# Substitutions in a minibinder against the chaperone SycN

Target, the Pseudomonas type III secretion chaperone SycN: MDWVELAVAQFCQDLRVSVPAPLARVVQLDFEDSGTLQLERHGEQLSLWLACDLAWHQAYRGTLRALRLCHARAAGSLPLRCAWSGESRLLLCITLEARQVGMPTLHQALQALRSARSEVLAA

Starting minibinder, 84 residues: GFFLIRIFAVKDSQLDLLMEKVREFAENISGVELVSQEVKPGFEPGMARNIAEFLMETDEDAERNLGTILRELIEIHKEVLASN

Modelled complex:
Amino acid sequence: MDWVELAVAQFCQDLRVSVPAPLARVVQLDFEDSGTLQLERHGEQLSLWLACDLAWHQAYRGTLRALRLCHARAAGSLPLRCAWSGESRLLLCITLEARQVGMPTLHQALQALRSARSEVLAA
Amino acid sequence: GFFLIRIFAVKDSQLDLLMEKVREFAENISGVELVSQEVKPGFEPGMARNIAEFLMETDEDAERNLGTILRELIEIHKEVLASN
Repeated sequence: MDWVELAVAQFCQDLRVSVPAPLARVVQLDFEDSGTLQLERHGEQLSLWLACDLAWHQAYRGTLRALRLCHARAAGSLPLRCAWSGESRLLLCITLEARQVGMPTLHQALQALRSARSEVLAA
Repeated sequence: GFFLIRIFAVKDSQLDLLMEKVREFAENISGVELVSQEVKPGFEPGMARNIAEFLMETDEDAERNLGTILRELIEIHKEVLASN
């Protein structure tokens, strides 16, 4: 088990989520209040994707808000991106290089994603 | 400009058609430039994700057209999924 896999396992344990061993390439955590989080390892990167499902009447404004937020937060240690999937699923994303991955940075990334999701969903 | 990302989940066999249609879309619409198309494995065997990144102009016309852009990308996705 390499240090990225260990950090993700510890992160899930901190969140009191049981995940199978060995960890899958994509780890999914479902939160009651803040949506579905997916952690995906690809090469030397780990991406955190937080679902931000928009009601139909919010889809346009929510996407614009997300685009503006990502533009404002494109730089720094935890750059924010957004993606559109399916018919109405907005995803917020922070990608970490493997060398950045640790339990503190995973919690920081999750908190940044939750904050961004709240801003996008605000009416 | 804004970076708009669309994720297209398709079968491995549908990737070439999808990527062609996405490129054609970008060539035929003003205010949007295709920056990249990157392929990642899907979450199920035989599936893939095409992650298309567009640079969208931030002027009033581009923002007004966002809904149309999103709908057209949805229709491209549906058309490709309906193919064999």

The site spanned a helical face of the target (Tyr60, Thr63, Leu64, Leu67, Arg68, His71) and a sheet (Glu40, His42, Trp49, Ala83, Trp84) with neighbouring loops. The binder's strand 1 paired with the backbone of target Trp84, its helix 2 lay against the helical face, and its strands 2 and 3 reached target His42 and Glu40.

All structures and outcomes here were computed, not measured. Each mutant was compared with its parent, the best design at that point.

## Phe2→Lys, Phe3→Leu, Arg64→Pro

In strand 1, binder Phe2 rested against target Leu67, Arg68 and His71, while binder Phe3 and Arg64 (helix 2) only grazed the target. The mutant scored far below the parent and could not be placed reliably. Losing an aromatic contact or putting proline in a helix could each have been responsible.

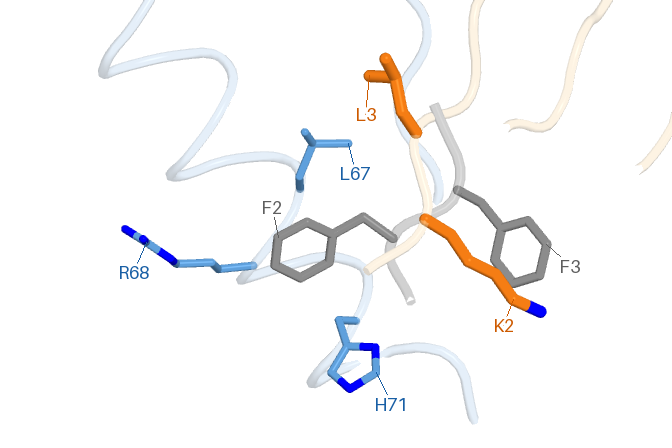
Phe2→Lys and Phe3→Leu laid onto the parent's pose, with old side chains gray, new ones orange, and target Leu67, Arg68 and His71 blue. Each close-up shows one of several predicted models, with close polar atoms joined by dashes; the description keeps to bonds found in a majority of the models.

## Glu63→Val

Binder Glu63, in helix 2, formed a salt bridge with target Arg68, touched Leu64 and made a backbone hydrogen bond to Tyr60. With valine, the modelled interaction became much weaker. Of these contacts only Leu64 remained, suggesting that the polar ones mattered.

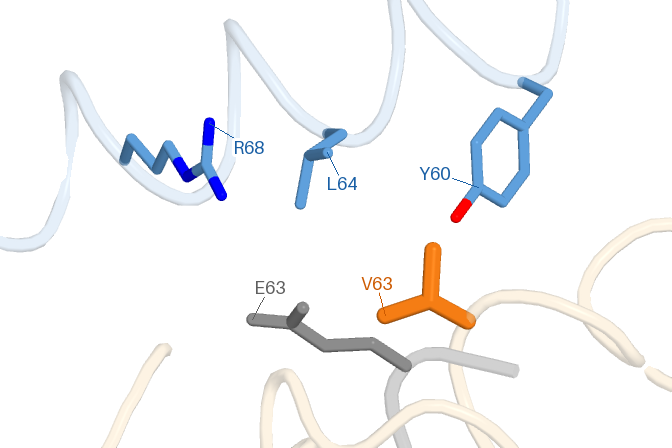
Glu63→Val beside target Tyr60, Leu64 and Arg68.

## Ile7→Met, Leu66→Phe, Lys78→Gly

Binder Ile7 (strand 1) met target Trp49, Ala83 and Trp84. In helix 2, binder Leu66 sat on the helical face and Lys78 paired with target Glu87. This mutant was expected to be a far weaker binder. No dependable pose emerged, and with three interface positions altered, the cause was unresolved.

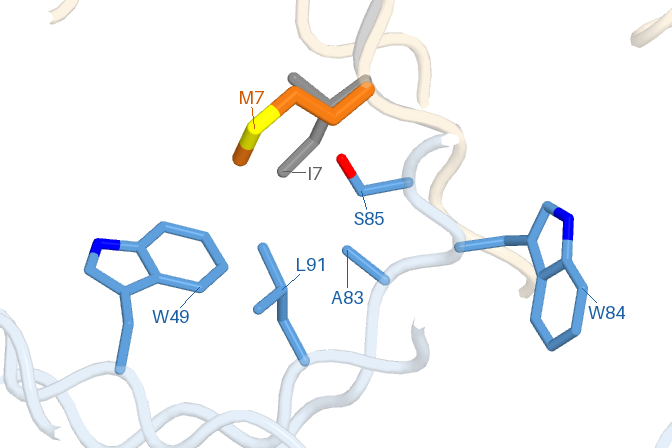
Ile7→Met near target Trp49, Ala83 and Trp84.

## Met19→Lys, Lys40→Arg

Binder Met19 (helix 1) had no lasting target contact, and Lys40 (strand 2) leaned on target His42. The mutant scored above the parent, and both substitutions were kept. Arg40 still touched His42 and added a salt bridge to target Glu40, while Lys19 stayed out of contact. The extra polar contact may have helped, though neither substitution was tested alone.

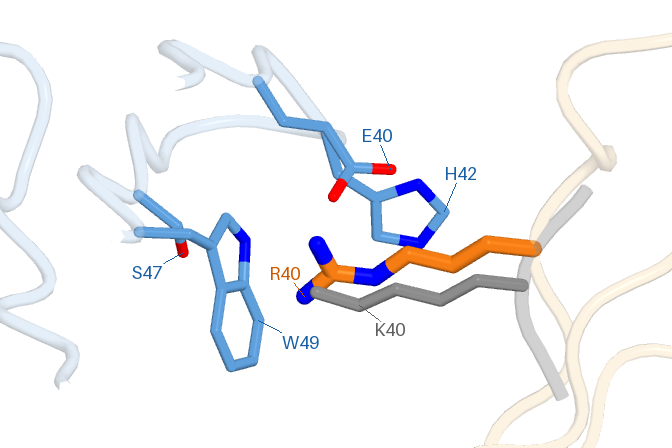
Lys40→Arg with target Glu40, His42 and Trp49.

## Ile74→Lys

Binder Ile74, in helix 2, lay against Glu87 in a target loop. Lysine strengthened the modelled interaction and was carried forward. It formed a salt bridge with Glu87, probably suiting that acid better than a hydrocarbon did. The pose also shifted, bringing binder Phe3 onto target Leu67, Cys82 and Trp84 and drawing binder Phe2 partly away.

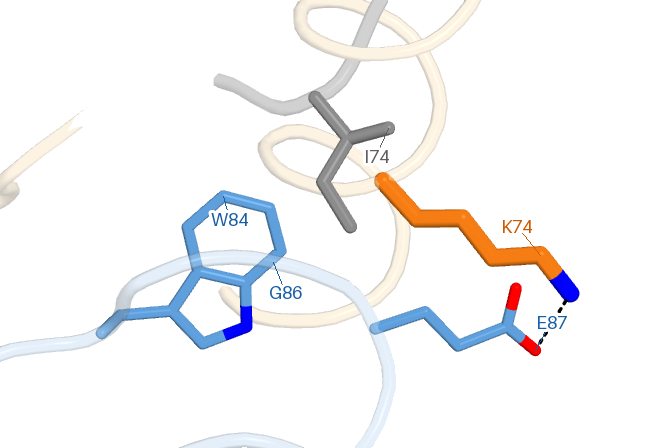
Ile74→Lys near target Trp84, Gly86 and Glu87.

## Arg6→Tyr

In strand 1, binder Arg6 paired with target Glu40, touched Trp49 and Leu91, and made backbone hydrogen bonds to Trp84 and Ser85. The tyrosine mutant scored far lower and had no trustworthy placement. A rigid, neutral ring presumably could not replace arginine's reach and charge.

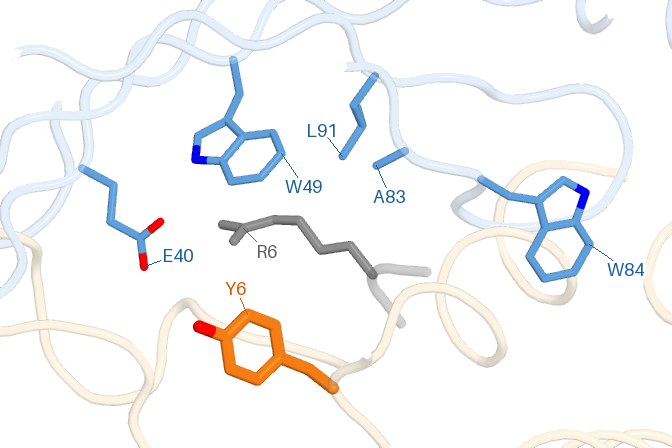
Arg6→Tyr laid onto the parent's pose, near target Glu40, Trp49 and Trp84.

## Ile51→Phe

Binder Ile51, in strand 3, made no consistent target contact. Phenylalanine weakened the modelled interaction. The ring only brushed target Glu40, while contacts elsewhere with target His42, Ser85 and Leu91 were lost, perhaps because its bulk disturbed its neighbours.

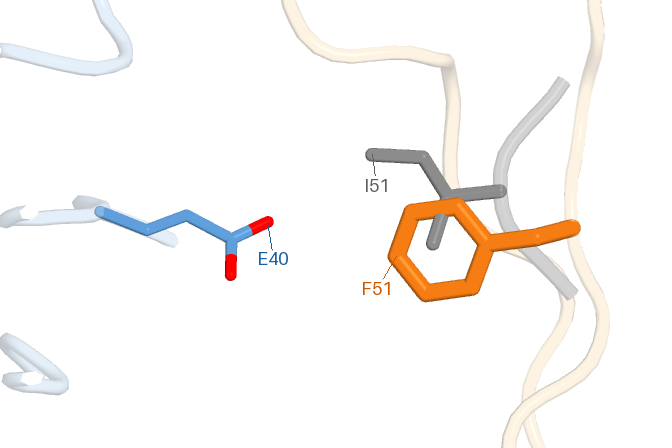
Ile51→Phe beside target Glu40.

## Glu63→Val in the Lys74 parent

Here binder Glu63 touched target Leu64 and still paired with Arg68. Valine was expected to give a weaker binder. It kept Leu64 and gained a backbone hydrogen bond to target Tyr60 in a shifted pose, but the salt bridge was again lost, a likely cause.

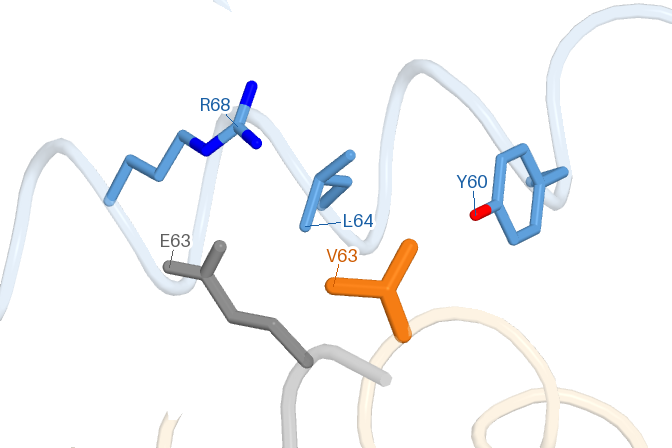
Glu63→Val with target Tyr60, Leu64 and Arg68.

## Pro41→Lys, Glu63→Thr

The backbone of binder Pro41 (strand 2) bonded to target Arg25, and binder Glu63 paired with target Arg68. The modelled interaction became far weaker. Lys41 preserved the backbone bond, whereas the new threonine touched only target Leu64. Leaving Arg68 unpaired probably contributed, although Lys41 could not be excluded.

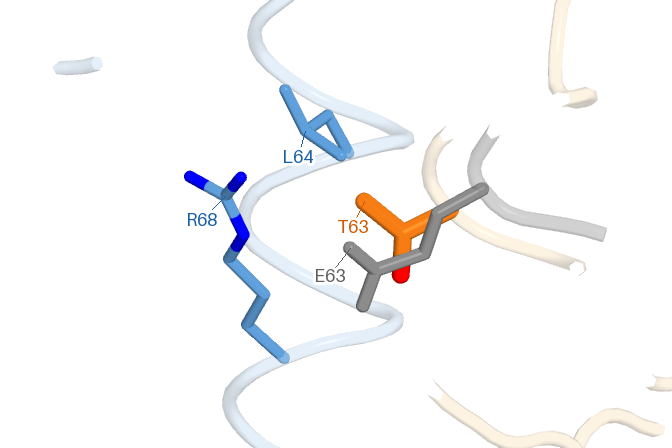
Glu63→Thr beside target Leu64 and Arg68.

## Ile51→Phe, Asp59→Glu, Glu63→Lys

Binder Ile51 and Asp59 (helix 2) lacked steady target contacts, while Glu63 held the salt bridge to target Arg68. The mutant scored above the parent and replaced it.

In a shifted pose, binder Glu59 took over that salt bridge, and Phe51 settled against target Trp49. Binder Lys63 contacted target Tyr60 and Leu64, despite the like charge of Arg68 nearby. Binder Phe2 returned to target Leu67 as Phe3 withdrew. The longer acid at position 59 plausibly made Glu63 dispensable. Phe51 had been unfavourable alone, so its effect may have depended on its partners.

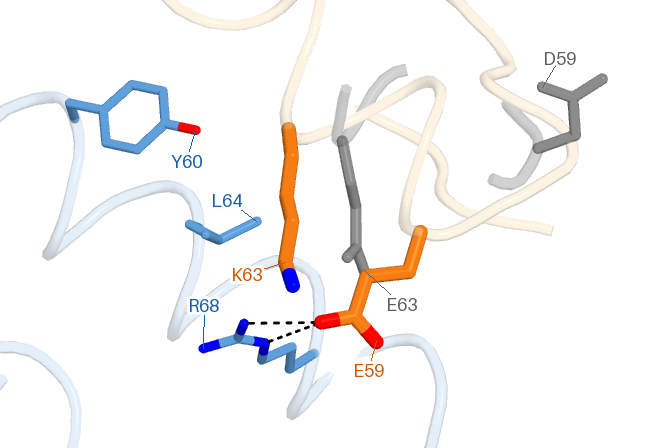
Glu63→Lys and Asp59→Glu near target Tyr60, Leu64 and Arg68.

## Leu4→Phe, Leu66→Tyr

Binder Leu4 (strand 1) touched target Leu67, Cys82 and Ala83, and binder Leu66 nestled among target Tyr60, Thr63, Leu64 and Leu67. The two rings weakened the modelled interaction. Phe4 kept only Leu67, and Tyr66 bonded to the Tyr60 backbone but lost target Thr63. Leucine probably fitted one or both places better.

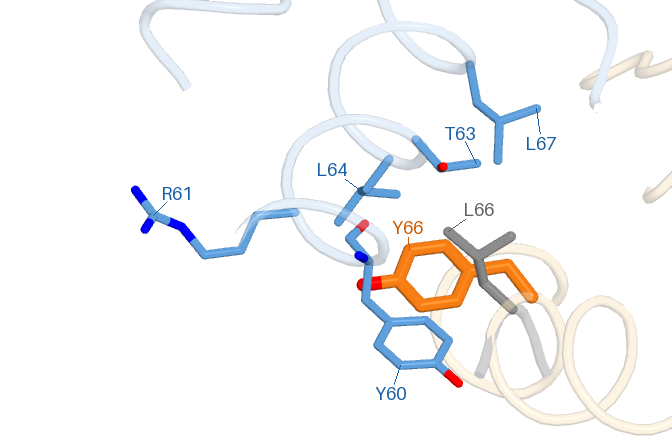
Leu66→Tyr among target Tyr60, Thr63, Leu64 and Leu67.

## Phe2→Asn, Ile7→Trp

Binder Phe2 covered target Leu67 and His71, and binder Ile7 covered target Trp49 and Ala83. A weaker binder was predicted. Asn2 scarcely reached its partners, and Trp7 kept the strand pairing but moved onto target Ser85 and Leu91. Either loss of packing could have mattered.

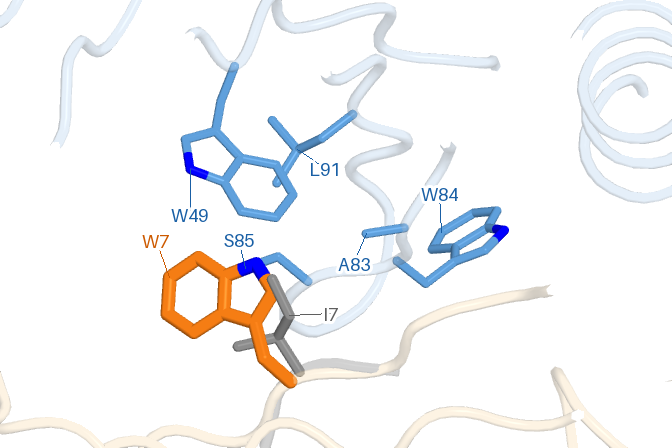
Ile7→Trp with target Trp49, Ala83, Trp84, Ser85 and Leu91.

## Phe2→Tyr, Ala82→Glu

Binder Phe2 lay on target Leu67 and His71, whereas binder Ala82 (helix 2) was outside the interface. The mutant scored about level and was not kept. Tyr2 held both contacts, suggesting that either ring served, and Glu82 made none.

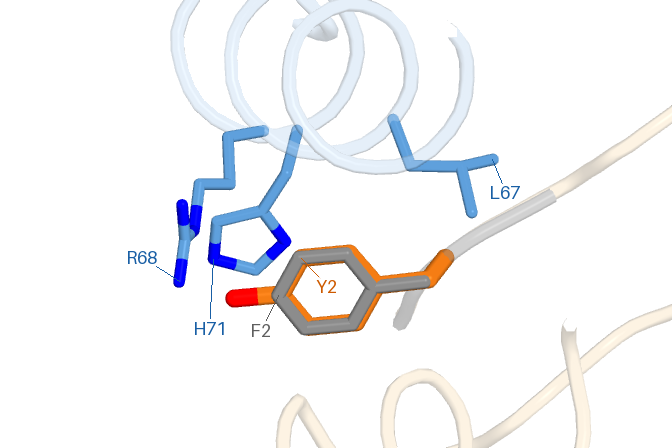
Phe2→Tyr beside target Leu67, Arg68 and His71.

## Phe2→Tyr, Ile7→Val, Arg40→Gln

Alongside Phe2, this mutant altered binder Ile7, on target Trp49 and Ala83, and binder Arg40, paired with target Glu40. The modelled interaction hardly changed, and the parent stayed. Tyr2 kept its contacts, Val7 retained only the backbone pairing, and Gln40 traded the salt bridge for a hydrogen bond to target His42. That bond may have offset the losses.

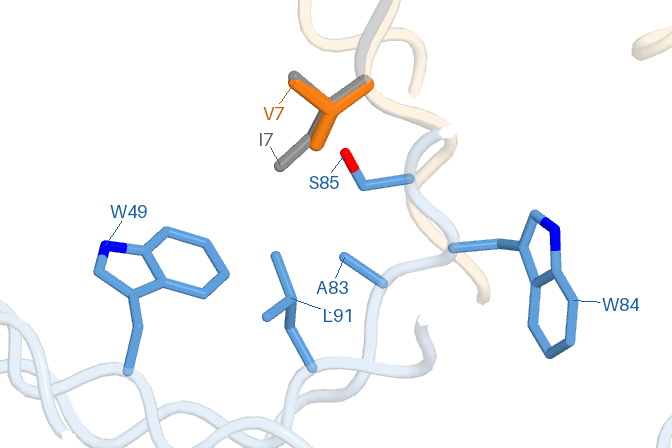
Ile7→Val near target Trp49, Ala83 and Trp84.

## Gly1→Phe, Leu4→Phe, Lys63→Tyr

The binder's N-terminal Gly1 bonded to target His71, its Leu4 met target Leu67, Cys82 and Ala83, and its Lys63 contacted target Tyr60 and Leu64. The mutant scored below the parent. Phe1 kept the backbone bond, Tyr63 lost Leu64, and Phe4 left Cys82 and Ala83 for target Thr63 and Trp84. This again hinted at a poor fit for Phe4, without isolating it.

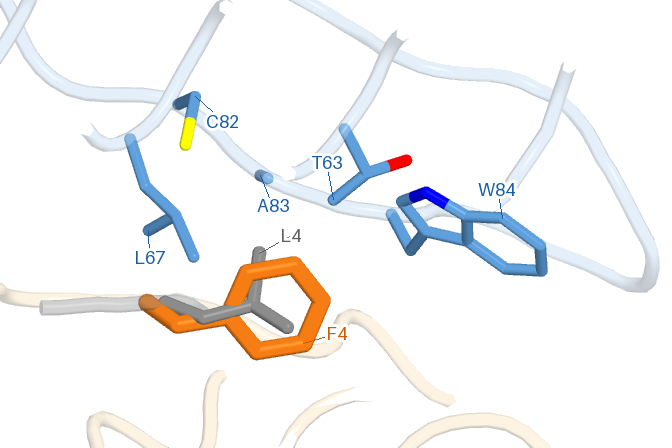
Leu4→Phe among target Thr63, Leu67, Cys82, Ala83 and Trp84.

## Arg40→Thr, Glu59→Tyr, Leu66→Trp

Binder Arg40 and Glu59 paired with target Glu40 and Arg68 respectively, and binder Leu66 sat on the helical face. The mutant was expected to bind more weakly. Both salt bridges disappeared, and Trp66 exchanged target Leu67 for Ala59. Any of these changes could have contributed.

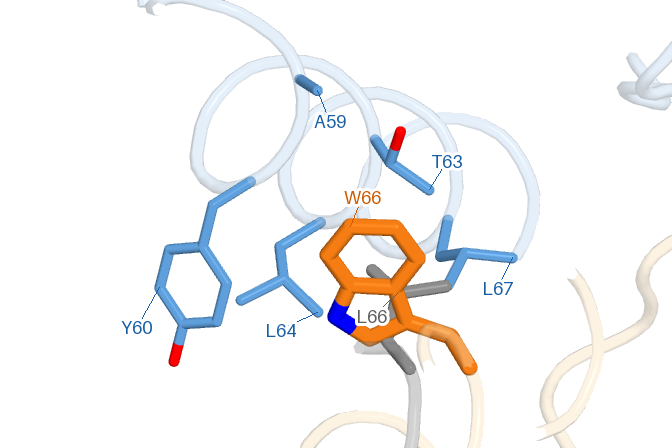
Leu66→Trp with target Ala59, Tyr60, Thr63, Leu64 and Leu67.

## Ser30→Glu, Lys63→Val

Binder Ser30 lay in a loop outside the interface, and Lys63 contacted target Tyr60 and Leu64. The mutant scored much like the parent, which was retained. Val63 preserved both contacts and Glu30 made none. Valine was probably tolerated now because binder Glu59 was pairing with target Arg68.

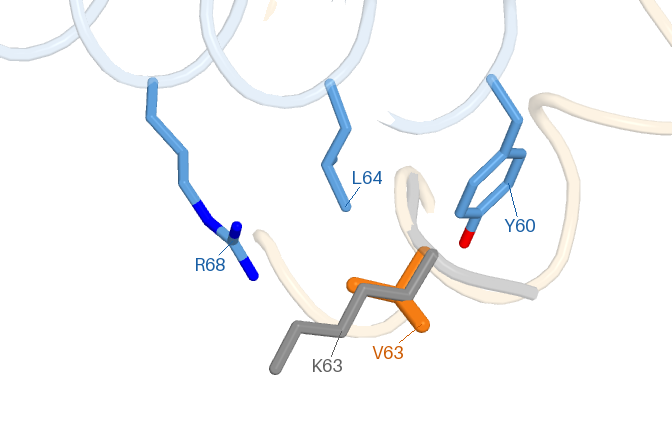
Lys63→Val beside target Tyr60, Leu64 and Arg68.

## Pro41→Tyr

Binder Pro41 only skimmed target Arg25. Tyrosine left the modelled interaction about the same and was not adopted. Its ring made little contact. Binder Arg40 gained a hydrogen bond to target His42 while binder Arg49 lost its salt bridge to target Glu40, changes that may have balanced out.

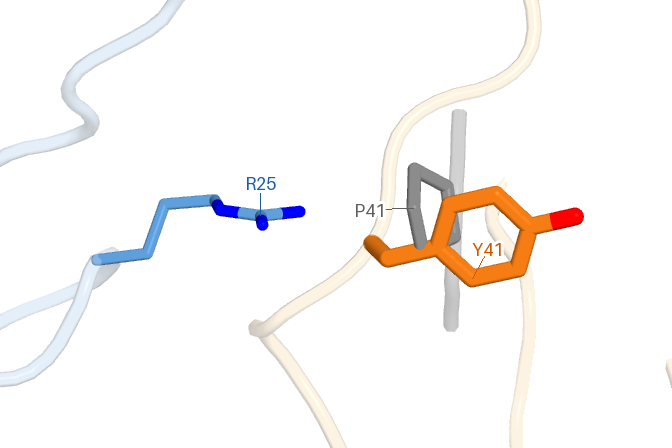
Pro41→Tyr near target Arg25.

## Phe43→Asp

Binder Phe43, in a loop, rested on target Val26. Predicted binding was essentially unchanged with aspartate, and the parent stood. Asp43 made no lasting contact, suggesting that this loop contact contributed little.

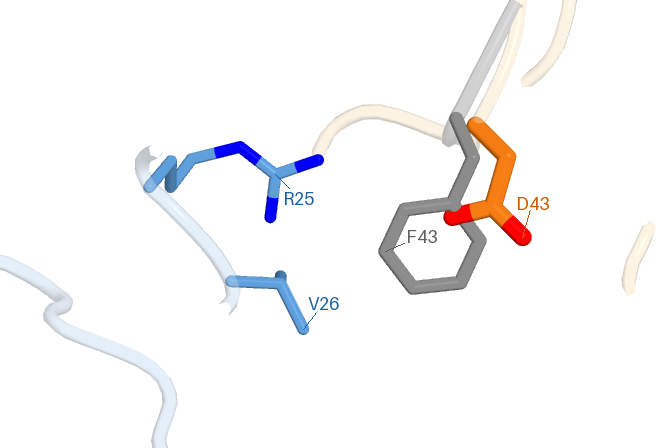
Phe43→Asp near target Arg25 and Val26.

## The final design and what SycN wants from a binder

The best design overall: GFFLIRIFAVKDSQLDLLKEKVREFAENISGVELVSQEVRPGFEPGMARNFAEFLMETEEDAKRNLGTILRELKEIHKEVLASN

It carried Met19→Lys, Lys40→Arg, Ile51→Phe, Asp59→Glu, Glu63→Lys and Ile74→Lys, and it scored far above the start with a confidently predicted interface.

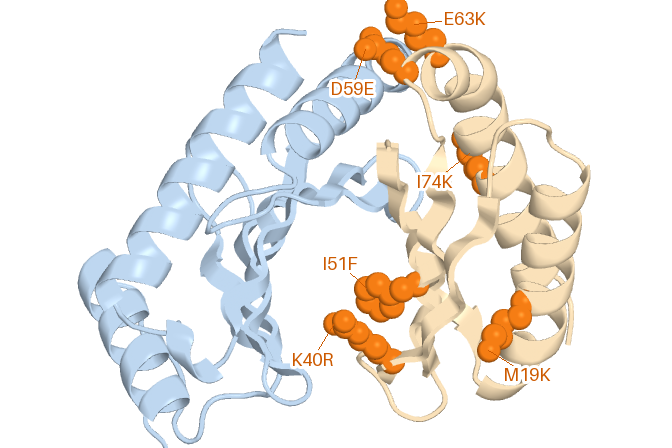
The final complex, with the target pale blue, the binder pale orange, and side chains that differ from the start as orange spheres.

The predictions favoured a binder whose strand 1 paired, through Ile5 and Ile7, with the backbone of target Cys82 and Trp84. Around target Leu67, they favoured phenylalanine or tyrosine at binder position 2 and leucines at 4 and 66. Aromatic replacements at 4, 7 or 66 appeared only in lower-scoring mutants, though always with other substitutions.

The most consistent preference was for an acid facing target Arg68, supplied from binder position 59 or 63. The predictions also favoured arginine over tyrosine at binder position 6, and a long polar residue at 40 near target Glu40 and His42. Binder Lys74 helped when introduced beside target Glu87, although that salt bridge was not among the final contacts. Binder positions 41 and 43 tolerated the single substitutions tried. The changes to avoid, by these predictions, were leaving target Arg68 without an acidic partner, removing the ring at binder position 2, and crowding the leucine contacts with larger rings.